Nanobody mutants against a Leptospira acetyltransferase

A tyrosine near the start of the target chain marks this site, which also takes in neighbouring helices and loops. The target is an acetyltransferase (GNAT) domain protein from Leptospira, possibly one domain of it, and the binder is a 126-residue nanobody. All structures and outcomes here come from comparing computed models, and none is measured.

Target sequence: MELPSYKDYFLKPISETNLELFQCDSELESYFKLDAQDSESELISKNYFLHCNGIEEPLVGFCLSNSAINTVLEFRQIIPHNTQYKAYPAVLIGRFATHSKYQGNGFGKIVLGLLKSWFITNNKTGCRFLIVDARKEAVNFYKNSGFEDYPEQPPDSNNILMYFDLKDFQLEVRKRIPEN

Starting nanobody: EVQLQASGGGLVQAGGSLRLSCAASGRTYNTDAAAWFRQAPGKEREFVTAINTAVGSTSYTDSVKGRFTISRDNAKNTVYLEMNSLKPEDTAVYYCATQLYTLNPDEDNPSDYNYWGQGTQVTVSS

Backbone model:
């Protein structure tokens, strides 16, 4: 299956991306340039970059892994079940960086939109949530894309665990007006 | 769920200007594009212009290029259409619409828009 695209924006795997053209926060840049291939070879992550027709540089780099998120009372109110699930399947956005030259242009939001669409129609496995362990400076970015704070944060964490309910998005997509 | 409220229409003489507004409320974080369509009596609804609300890129149908400008104010969840040098053939009901994130949306196809405003009448007299 092909990677998702939106208008002039498309994803490429890291193996097809010229990383010499990618610059971002030093820790995240080091991950993509030095660690990401090993992470993929060990089946820990998959790494992708957003590209746009007419722009040579990769715009946004991100890392995805299968994960799970523990149930909380908030999830019990929205997920119909009569079983005792302790955790729900999720996709973790492990790293997420916009090219330093292109920050503030909305490209990160394009990626999040592609991920929402991608994981409601094209999964090999079950996935109820997108999740991210957001740095404090990125929390508003994720909130503006519909992510919410997980209510039971790990103690002593500098990051905020956040989630997006893919079922909620799927239901909204399915509400398209039927023909007469 | 997204609700759209279109406003700003009216009667104007040829060569005049109008500014339309489209205010969005509800779950706007799942939408990626906003557009204006128009429909004259007895004709099909046609694409006028669109803007991506995340990146700000725009597109226009040829007949309005250079005369119409679409813009956005993301803090207010509002999209504007500034119409200058209006012509009688611009007379129509103007509808704003938004798209949800989808894998391959057509920006100029009304069937790919999920939410629609009720429309505002623009009448350009000669």
């Amino acid at each position: 299956m092909e990677l998702p695209s939106y208008k002039d924006y498309f994803l490429k795997p890291i193996s097809e991306t010229n990383l010499e053209l990618f610059q971002c926060d030093s820790e995240l840049e080091s991950y993509f340039k030095l660690d990401a291939q090993d992470s993929e070879s060990e089946l820990i992550s998959k790494n992708y970059f957003l590209h746009c027709n007419g722009i040579e540089e990769p715009l946004v780099g991100f890392c995805l892994s299968n994960s799970a998120i523990n149930t909380v009372l908030e999830f019990r109110q929205i997920i119909p079940h009569n079983t005792q699930y302790k955790a729900y399947p999720a996709v973790l956005i492990g790293r997420f960086a916009t090219h330093s030259k292109y920050q503030g242009n909305g490209f990160g939001k394009i990626v999040l939109g592609l991920l929402k669409s991608w994981f409601i129609t094209n999964n090999k496995t079950g996935c109820r949530f997108l999740i991210v362990d957001a740095r404090k400076e990125a929390v508003n970015f994720y909130k503006n894309s519909g992510f919410e704070d997980y209510p039971e944060q790990p103690p002593d964490s500098n990051n905020i665990l956040m989630y997006f309910d893919l079922k909620d998005f799927q239901l909204e997509v399915r509400k398209r007006i039927p023909e007469n | 769920e997204v609700q759209l409220q279109a406003s700003g229409g009216g009667l104007v003489q040829a060569g005049g200007s109008l500014r339309l507004s489209c205010a969005a409320s509800g779950r706007t974080y799942n939408t990626d594009a906003a557009a204006w369509f128009r429909q004259a009596p007895g004709k099909e609804r046609e694409f006028v212009t669109a803007i991506n609300t995340a990146v700000g890129s725009t597109s226009y149908t040829d007949s309005v290029k250079g005369r119409f400008t679409i813009s956005r104010d993301n803090a207010k969840n509002t999209v504007y259409l500034e119409m200058n040098s209006l012509k009688p053939e611009d007379t129509a009901v103007y509808y704003c619409a938004t798209q949800l994130y989808t894998l391959n949306p057509d920006e100029d196809n009304p069937s790919d828009y999920n939410y629609w405003g009720q429309g505002t009448q623009v009448t350009v007299s000669s």

Numbering runs sequentially along each chain, with no antibody scheme. At the outset, the nanobody's binding loops CDR1, CDR2 and CDR3 all reach that tyrosine, target Tyr6. Every mutation is in the binder, and each mutant is compared with the parent, the best design so far.

Mutant 1. Q: Does predicted binding get worse or better with Asn30 to Phe and Tyr101 to Asn? A: Worse, most likely. In the parent, CDR1's Asn30 hydrogen-bonds to target Lys116 and Glu172, while CDR3's Tyr101 lies against target Lys109, Gly113 and Phe169. The mutant cannot be placed reliably. Phe lacks the polar amide and Asn lacks the broad ring, so either could be responsible. The parent stays.

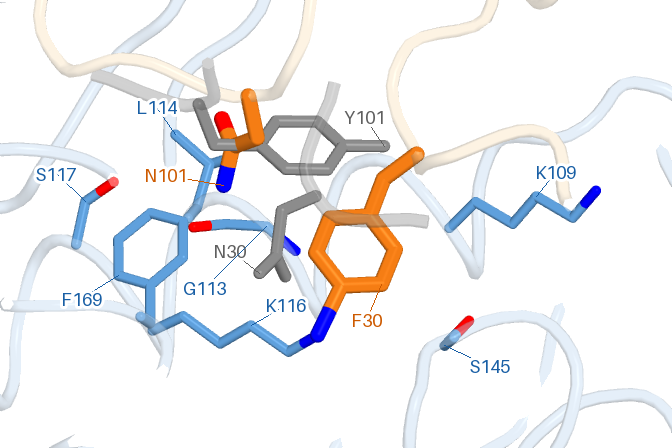
Tyr101 to Asn and Asn30 to Phe near target Gly113, Lys116 and Phe169, with old side chains gray, new ones orange and target residues blue. Throughout, dashed lines are the polar contacts of just the one model drawn; the text follows the consensus of the predictions, so the two can differ.

Mutant 2. Q: What is your verdict on Tyr29 to Leu, Asp32 to Gln and Asp112 to Gly: a help, a hindrance or neither? A: A predicted hindrance. Tyr29 in CDR1 rests on target Ser145, Gly146 and Phe164, Asp32 hydrogen-bonds to target Tyr6, and CDR3's Asp112 forms a salt bridge with target Arg176. No dependable pose emerges for the mutant. Removing a ring and a charge pair may both matter, and none of the mutations is kept.

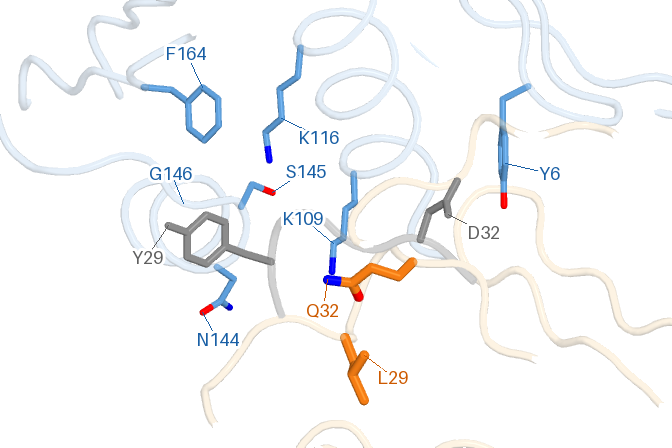
Tyr29 to Leu and Asp32 to Gln, overlaid on the parent's pose, near target Tyr6, Ser145 and Phe164.

Mutant 3. Q: Weaker or stronger: the binder with Tyr29 to Phe and Val55 to Ile? A: Weaker, by prediction. Tyr29 loses only its hydroxyl. Val55 in CDR2, nestled among target Tyr9, Gly106, Phe107 and Ile110, gains only a carbon. Crowding there is conceivable, but the mutant's placement is too uncertain to show a cause. The parent stays.

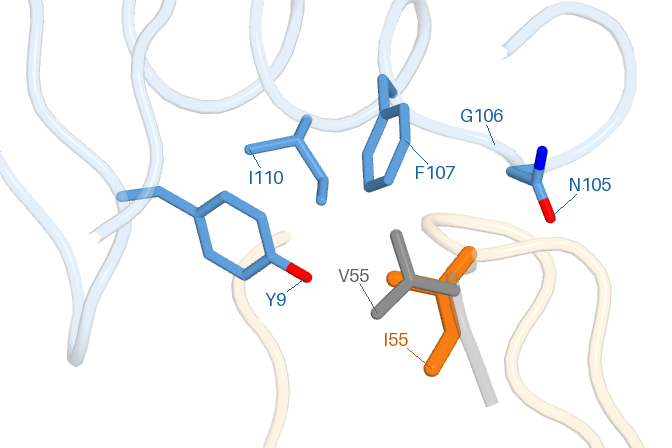
Val55 to Ile among target Tyr9, Gly106, Phe107 and Ile110.

Mutant 4. Q: Is binding expected to get worse or better with Arg27 to Tyr and Glu107 to Asp? A: Worse, most likely. CDR1's Arg27 pairs with target Asp168, and CDR3's Glu107 leans on target Lys7. Tyr cannot form that salt bridge and Asp has a shorter reach, but without a trustworthy pose neither can be singled out. Both are dropped.

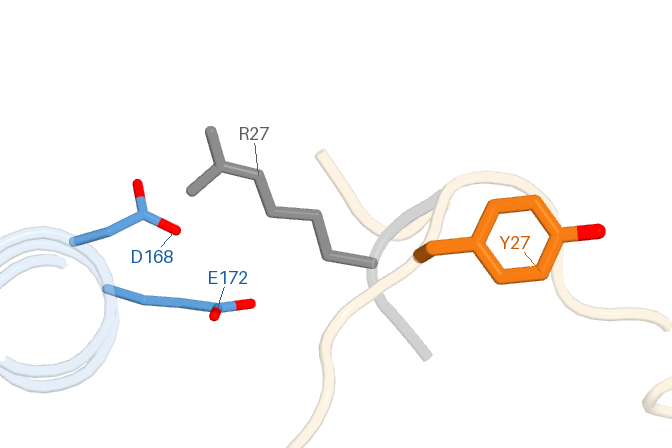
Arg27 to Tyr, overlaid on the parent's pose, near target Asp168 and Glu172.

Mutant 5. Q: Are Asp32 to Met and Ala33 to Ile a help, a hindrance or neither? A: A large help, in the prediction. In CDR1, Met32 gives up Asp's hydrogen bond to target Tyr6 but keeps contact with that residue. Ile33 presses against Tyr6, which Ala only grazed. The aromatic ring seems to suit nonpolar neighbours, though the credit cannot be divided. This mutant becomes the parent.

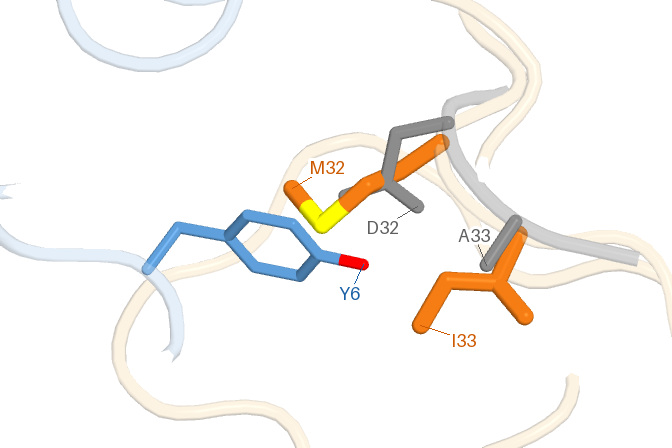
Asp32 to Met and Ala33 to Ile beside target Tyr6.

Mutant 6. Q: Weaker or stronger with Glu107 to Leu and Tyr115 to Arg? A: Much weaker, as modelled. In this parent, Glu107 forms a salt bridge with target Lys7, and CDR3's Tyr115 hydrogen-bonds to target Glu172 and lies along Arg176. The mutant finds no convincing pose. Leu cannot pair with a charge, and Arg may be unwelcome beside another arginine. Neither is kept.

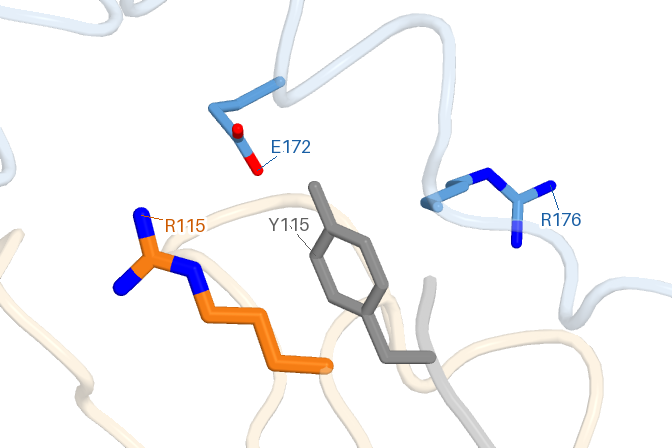
Tyr115 to Arg near target Glu172 and Arg176.

Mutant 7. Q: Do Ile33 to His and Asn52 to Pro make predicted binding worse or better? A: Far worse, most likely. Ile33 and CDR2's Asn52 both touch target Tyr6, and Asn52 also hydrogen-bonds to it. How the mutant sits is unresolved. His is more polar than Ile, and Pro may distort the backbone, so either could spoil the fit around the ring. The parent stays.

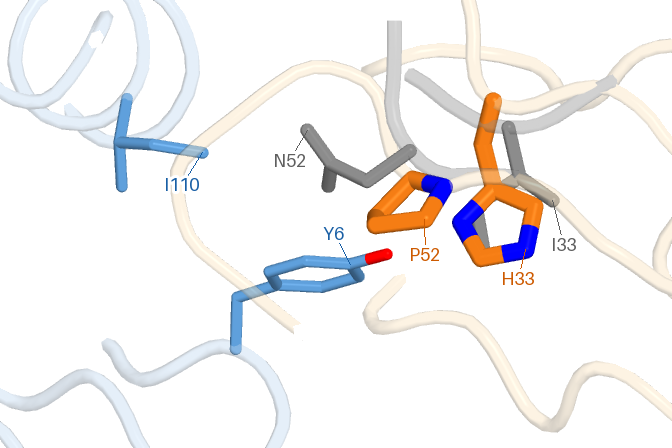
Asn52 to Pro and Ile33 to His, overlaid on the parent's pose, near target Tyr6 and Ile110.

Mutant 8. Q: What is your verdict on Gln99 to Leu and Tyr101 to Phe? A: A predicted help. Position 99 in CDR3 has no lasting target contact before or after. Phe101 still lies on target Gly113 and keeps the backbone hydrogen bond to Ser117, but loses touch with Phe169. These contacts do not explain the gain, though Leu99 might steady the loop. Both mutations carry forward.

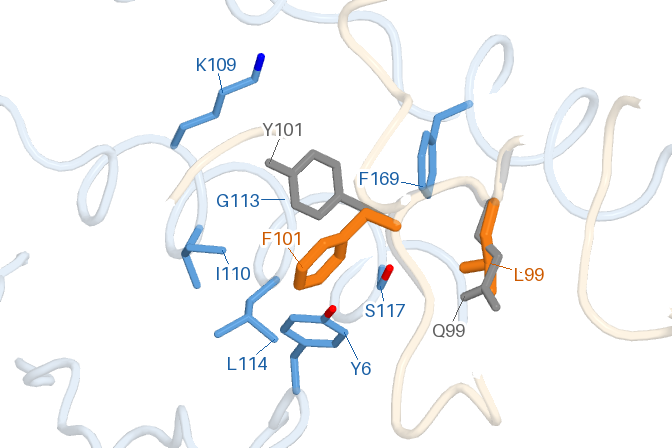
Tyr101 to Phe and Gln99 to Leu near target Gly113, Ser117 and Phe169.

Mutant 9. Q: Weaker or stronger: the binder with Arg27 to Asp, Asn52 to Phe and Phe101 back to Tyr? A: Stronger, by prediction. Phe52 settles against target Tyr6, which Asn52 only brushes in this parent. Tyr101 regains target Phe169 but loses the backbone bond to Ser117. Binder Ser57 now touches target Leu3 and hydrogen-bonds to the Pro4 backbone. The salt bridges to target Asp168 and Lys7 both vanish, so neither appears essential. Added aromatic contact plausibly helps, and all three mutations enter the parent.

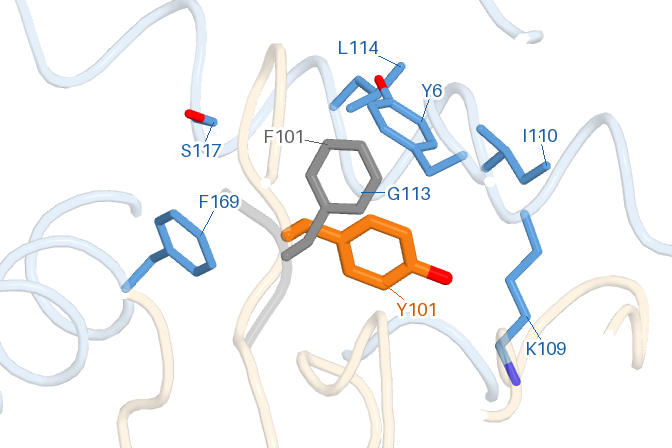
Phe101 to Tyr near target Gly113, Ser117 and Phe169.

Mutant 10. Q: Does predicted binding get worse or better with Met32 to Lys and Phe52 to Tyr? A: Far worse, most likely. In the parent, Met32 lightly touches target Tyr6 and Leu114, and Phe52 lies against Tyr6. The mutant has no reliable placement. A charge and a hydroxyl may each be costly to bury in this largely nonpolar patch. Both are dropped.

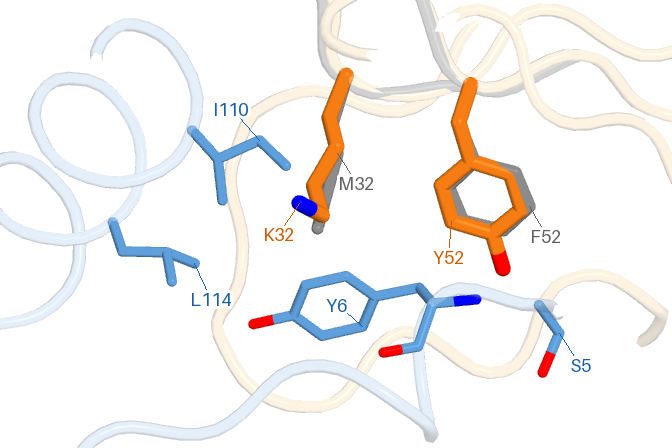
Phe52 to Tyr and Met32 to Lys, overlaid on the parent's pose, near target Tyr6, Ile110 and Leu114.

Mutant 11. Q: A help, a hindrance or neither: Tyr29 to Phe, Ala54 to Ser and Gly56 to Arg? A: A large hindrance, as computed. Phe29 keeps target Ser145 and Gly146 but trades Phe164 for Asn144. In CDR2, Ser54 still touches target Lys109, while Arg56 makes no lasting contact where Gly skimmed Leu3. Binder Ser57 loses its hold on target Leu3 and Pro4, and binder Leu103 leaves target Leu114. These losses may outweigh the contacts gained elsewhere. Phe29 also appears in mutant 3, but never alone. The parent stays.

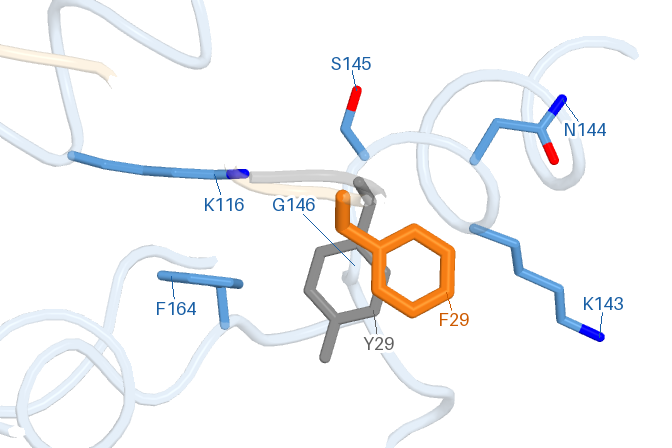
Tyr29 to Phe near target Asn144, Ser145, Gly146 and Phe164.

Mutant 12. Q: Weaker or stronger with Thr58 to Val and Tyr113 to Arg? A: Much weaker, in the prediction. CDR2's Thr58 has no persistent target contact, and CDR3's Tyr113 only grazes target Arg176. Such sparse contacts explain little, and the mutant's pose is uncertain. Repulsion between the arginines or a disturbed loop is possible. Neither mutation is kept.

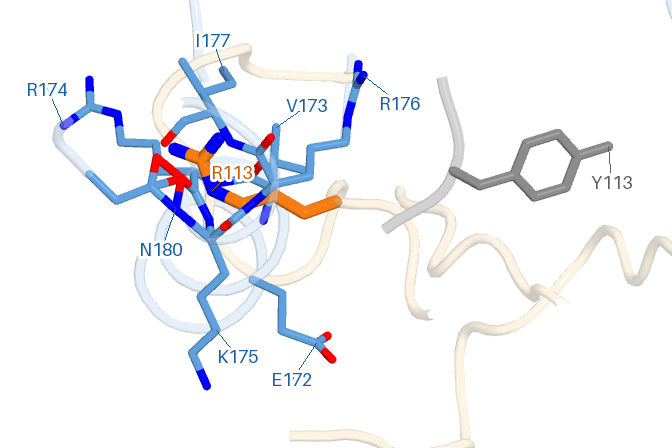
Tyr113 to Arg, overlaid on the parent's pose, near target Arg174, Lys175 and Arg176.

Mutant 13. Q: Is binding expected to get worse or better with Asn30 to Thr and Asn104 to Ser? A: Far worse, most likely. Asn30 bridges target Lys116 and Glu172 beside Phe169, whereas CDR3's Asn104 has no regular target partner. No credible pose results. Thr, like Phe in mutant 1, lacks the amide that donates and accepts hydrogen bonds. That casts suspicion on position 30, although it never changes alone. The parent stays.

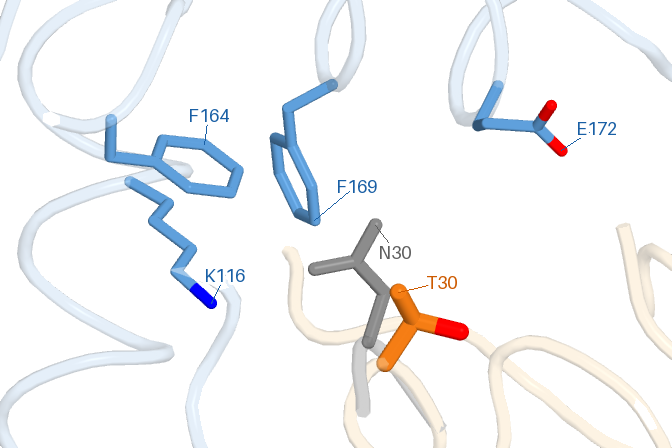
Asn30 to Thr near target Lys116, Phe169 and Glu172.

Mutant 14. Q: What is your verdict on Gly56 to Asp and Thr102 to Ala? A: A predicted help. Asp56 makes no lasting contact, and Ala102 in CDR3 skims target Leu114 and Ser117 just as Thr did. The additions come nearby, where binder Ala54 meets target Ile110 and binder Leu103 meets target Ser117. The loops may be settling closer to the target helix, an indirect effect that cannot be assigned to either mutation. Both carry forward.

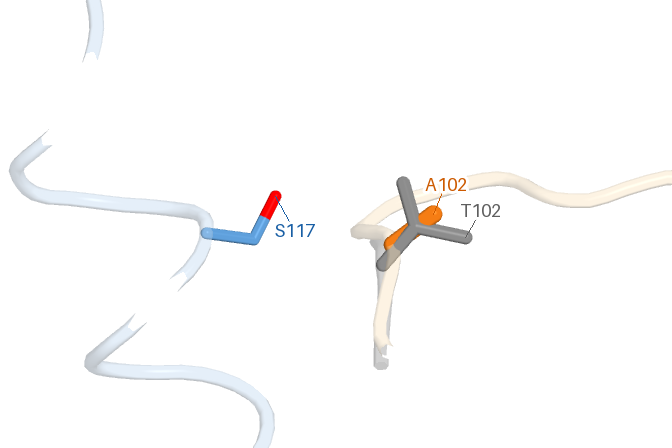
Thr102 to Ala beside target Ser117.

Mutant 15. Q: Weaker or stronger: the binder with Leu103 to Thr, Asp106 to Asn and Tyr113 to Trp? A: Much weaker, as modelled. Within CDR3, Leu103 covers target Leu114, Ser117 and Trp118, but the smaller, more polar Thr touches only Pro4. Asn106 loses Asp's faint contact with target Tyr6, and position 113 stays clear of the target. Binder Pro105 and Glu107 also lose their backbone hydrogen bonds to Tyr6. Uncovering the nonpolar helix face is a plausible cause, despite some new contacts elsewhere. The parent stays.

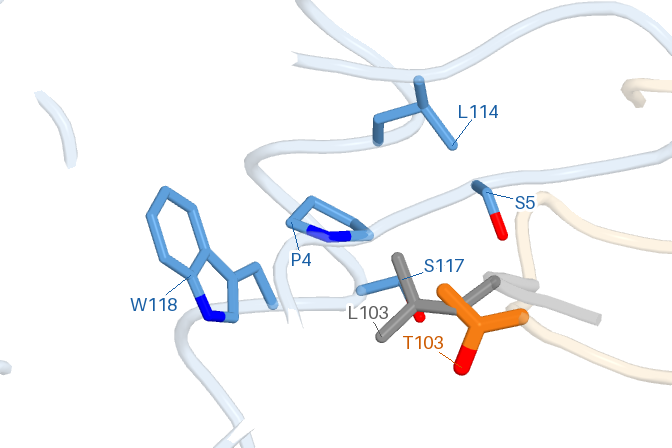
Leu103 to Thr near target Pro4, Leu114, Ser117 and Trp118.

Mutant 16. Q: Do Phe52 to Tyr and Tyr115 to Arg make predicted binding worse or better? A: Far worse, most likely. Phe52 fits against target Tyr6, Tyr9 and Ile110, while Tyr52 keeps Tyr6 but exchanges the others for Lys7. Arg115 loses the hydrogen bond to target Glu172 and lands near the like charge of Lys175. The whole binder shifts, and its Tyr29, Ile33 and Ala54 lose contacts. Both mutations also feature in earlier setbacks, neither in isolation, and both are dropped.

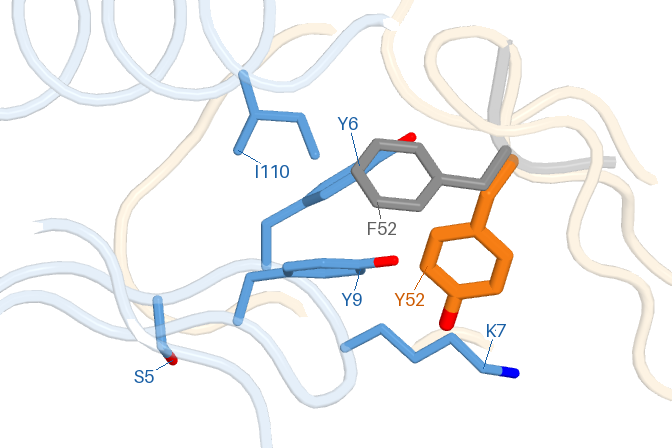
Phe52 to Tyr near target Tyr6, Lys7, Tyr9 and Ile110.

The best design is mutant 14, predicted to be far better than the start and modelled with a confident interface. It carries Arg27 to Asp, Asp32 to Met, Ala33 to Ile, Asn52 to Phe, Gly56 to Asp, Gln99 to Leu and Thr102 to Ala.

Final nanobody: EVQLQASGGGLVQAGGSLRLSCAASGDTYNTMIAAWFRQAPGKEREFVTAIFTAVDSTSYTDSVKGRFTISRDNAKNTVYLEMNSLKPEDTAVYYCATLLYALNPDEDNPSDYNYWGQGTQVTVSS

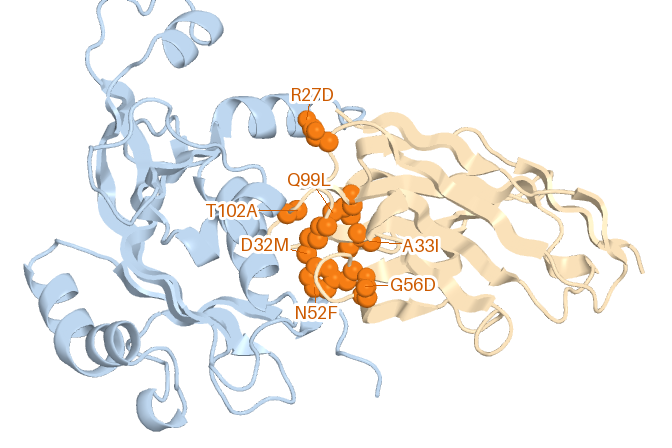
The whole final complex, with the target pale blue, the binder pale orange and side chains that differ from the start as orange spheres.

Because every mutant combines mutations, preferences at single positions are inferences. The predictions favor surrounding target Tyr6 with nonpolar side chains, namely binder Met32, Ile33 and Phe52, supported by backbone hydrogen bonds from binder Pro105 and Glu107. Along the target helix from Phe107 to Trp118, they favor small nonpolar residues at binder positions 54 and 55, an aromatic ring at 101 and leucine at 103. Binder Tyr29 covers target Gly146 and Phe164, while Asn30 and Tyr115 supply hydrogen bonds to target Glu172, with Asn30 also reaching Lys116.

The predictions disfavor extra polarity at binder positions 32, 33 and 52, a small polar residue at 101 or 103, loss of the Asn30 amide, and arginine near target Lys175 and Arg176. The salt bridges to target Lys7 and Asp168 appear expendable when the nonpolar fit around Tyr6 is good.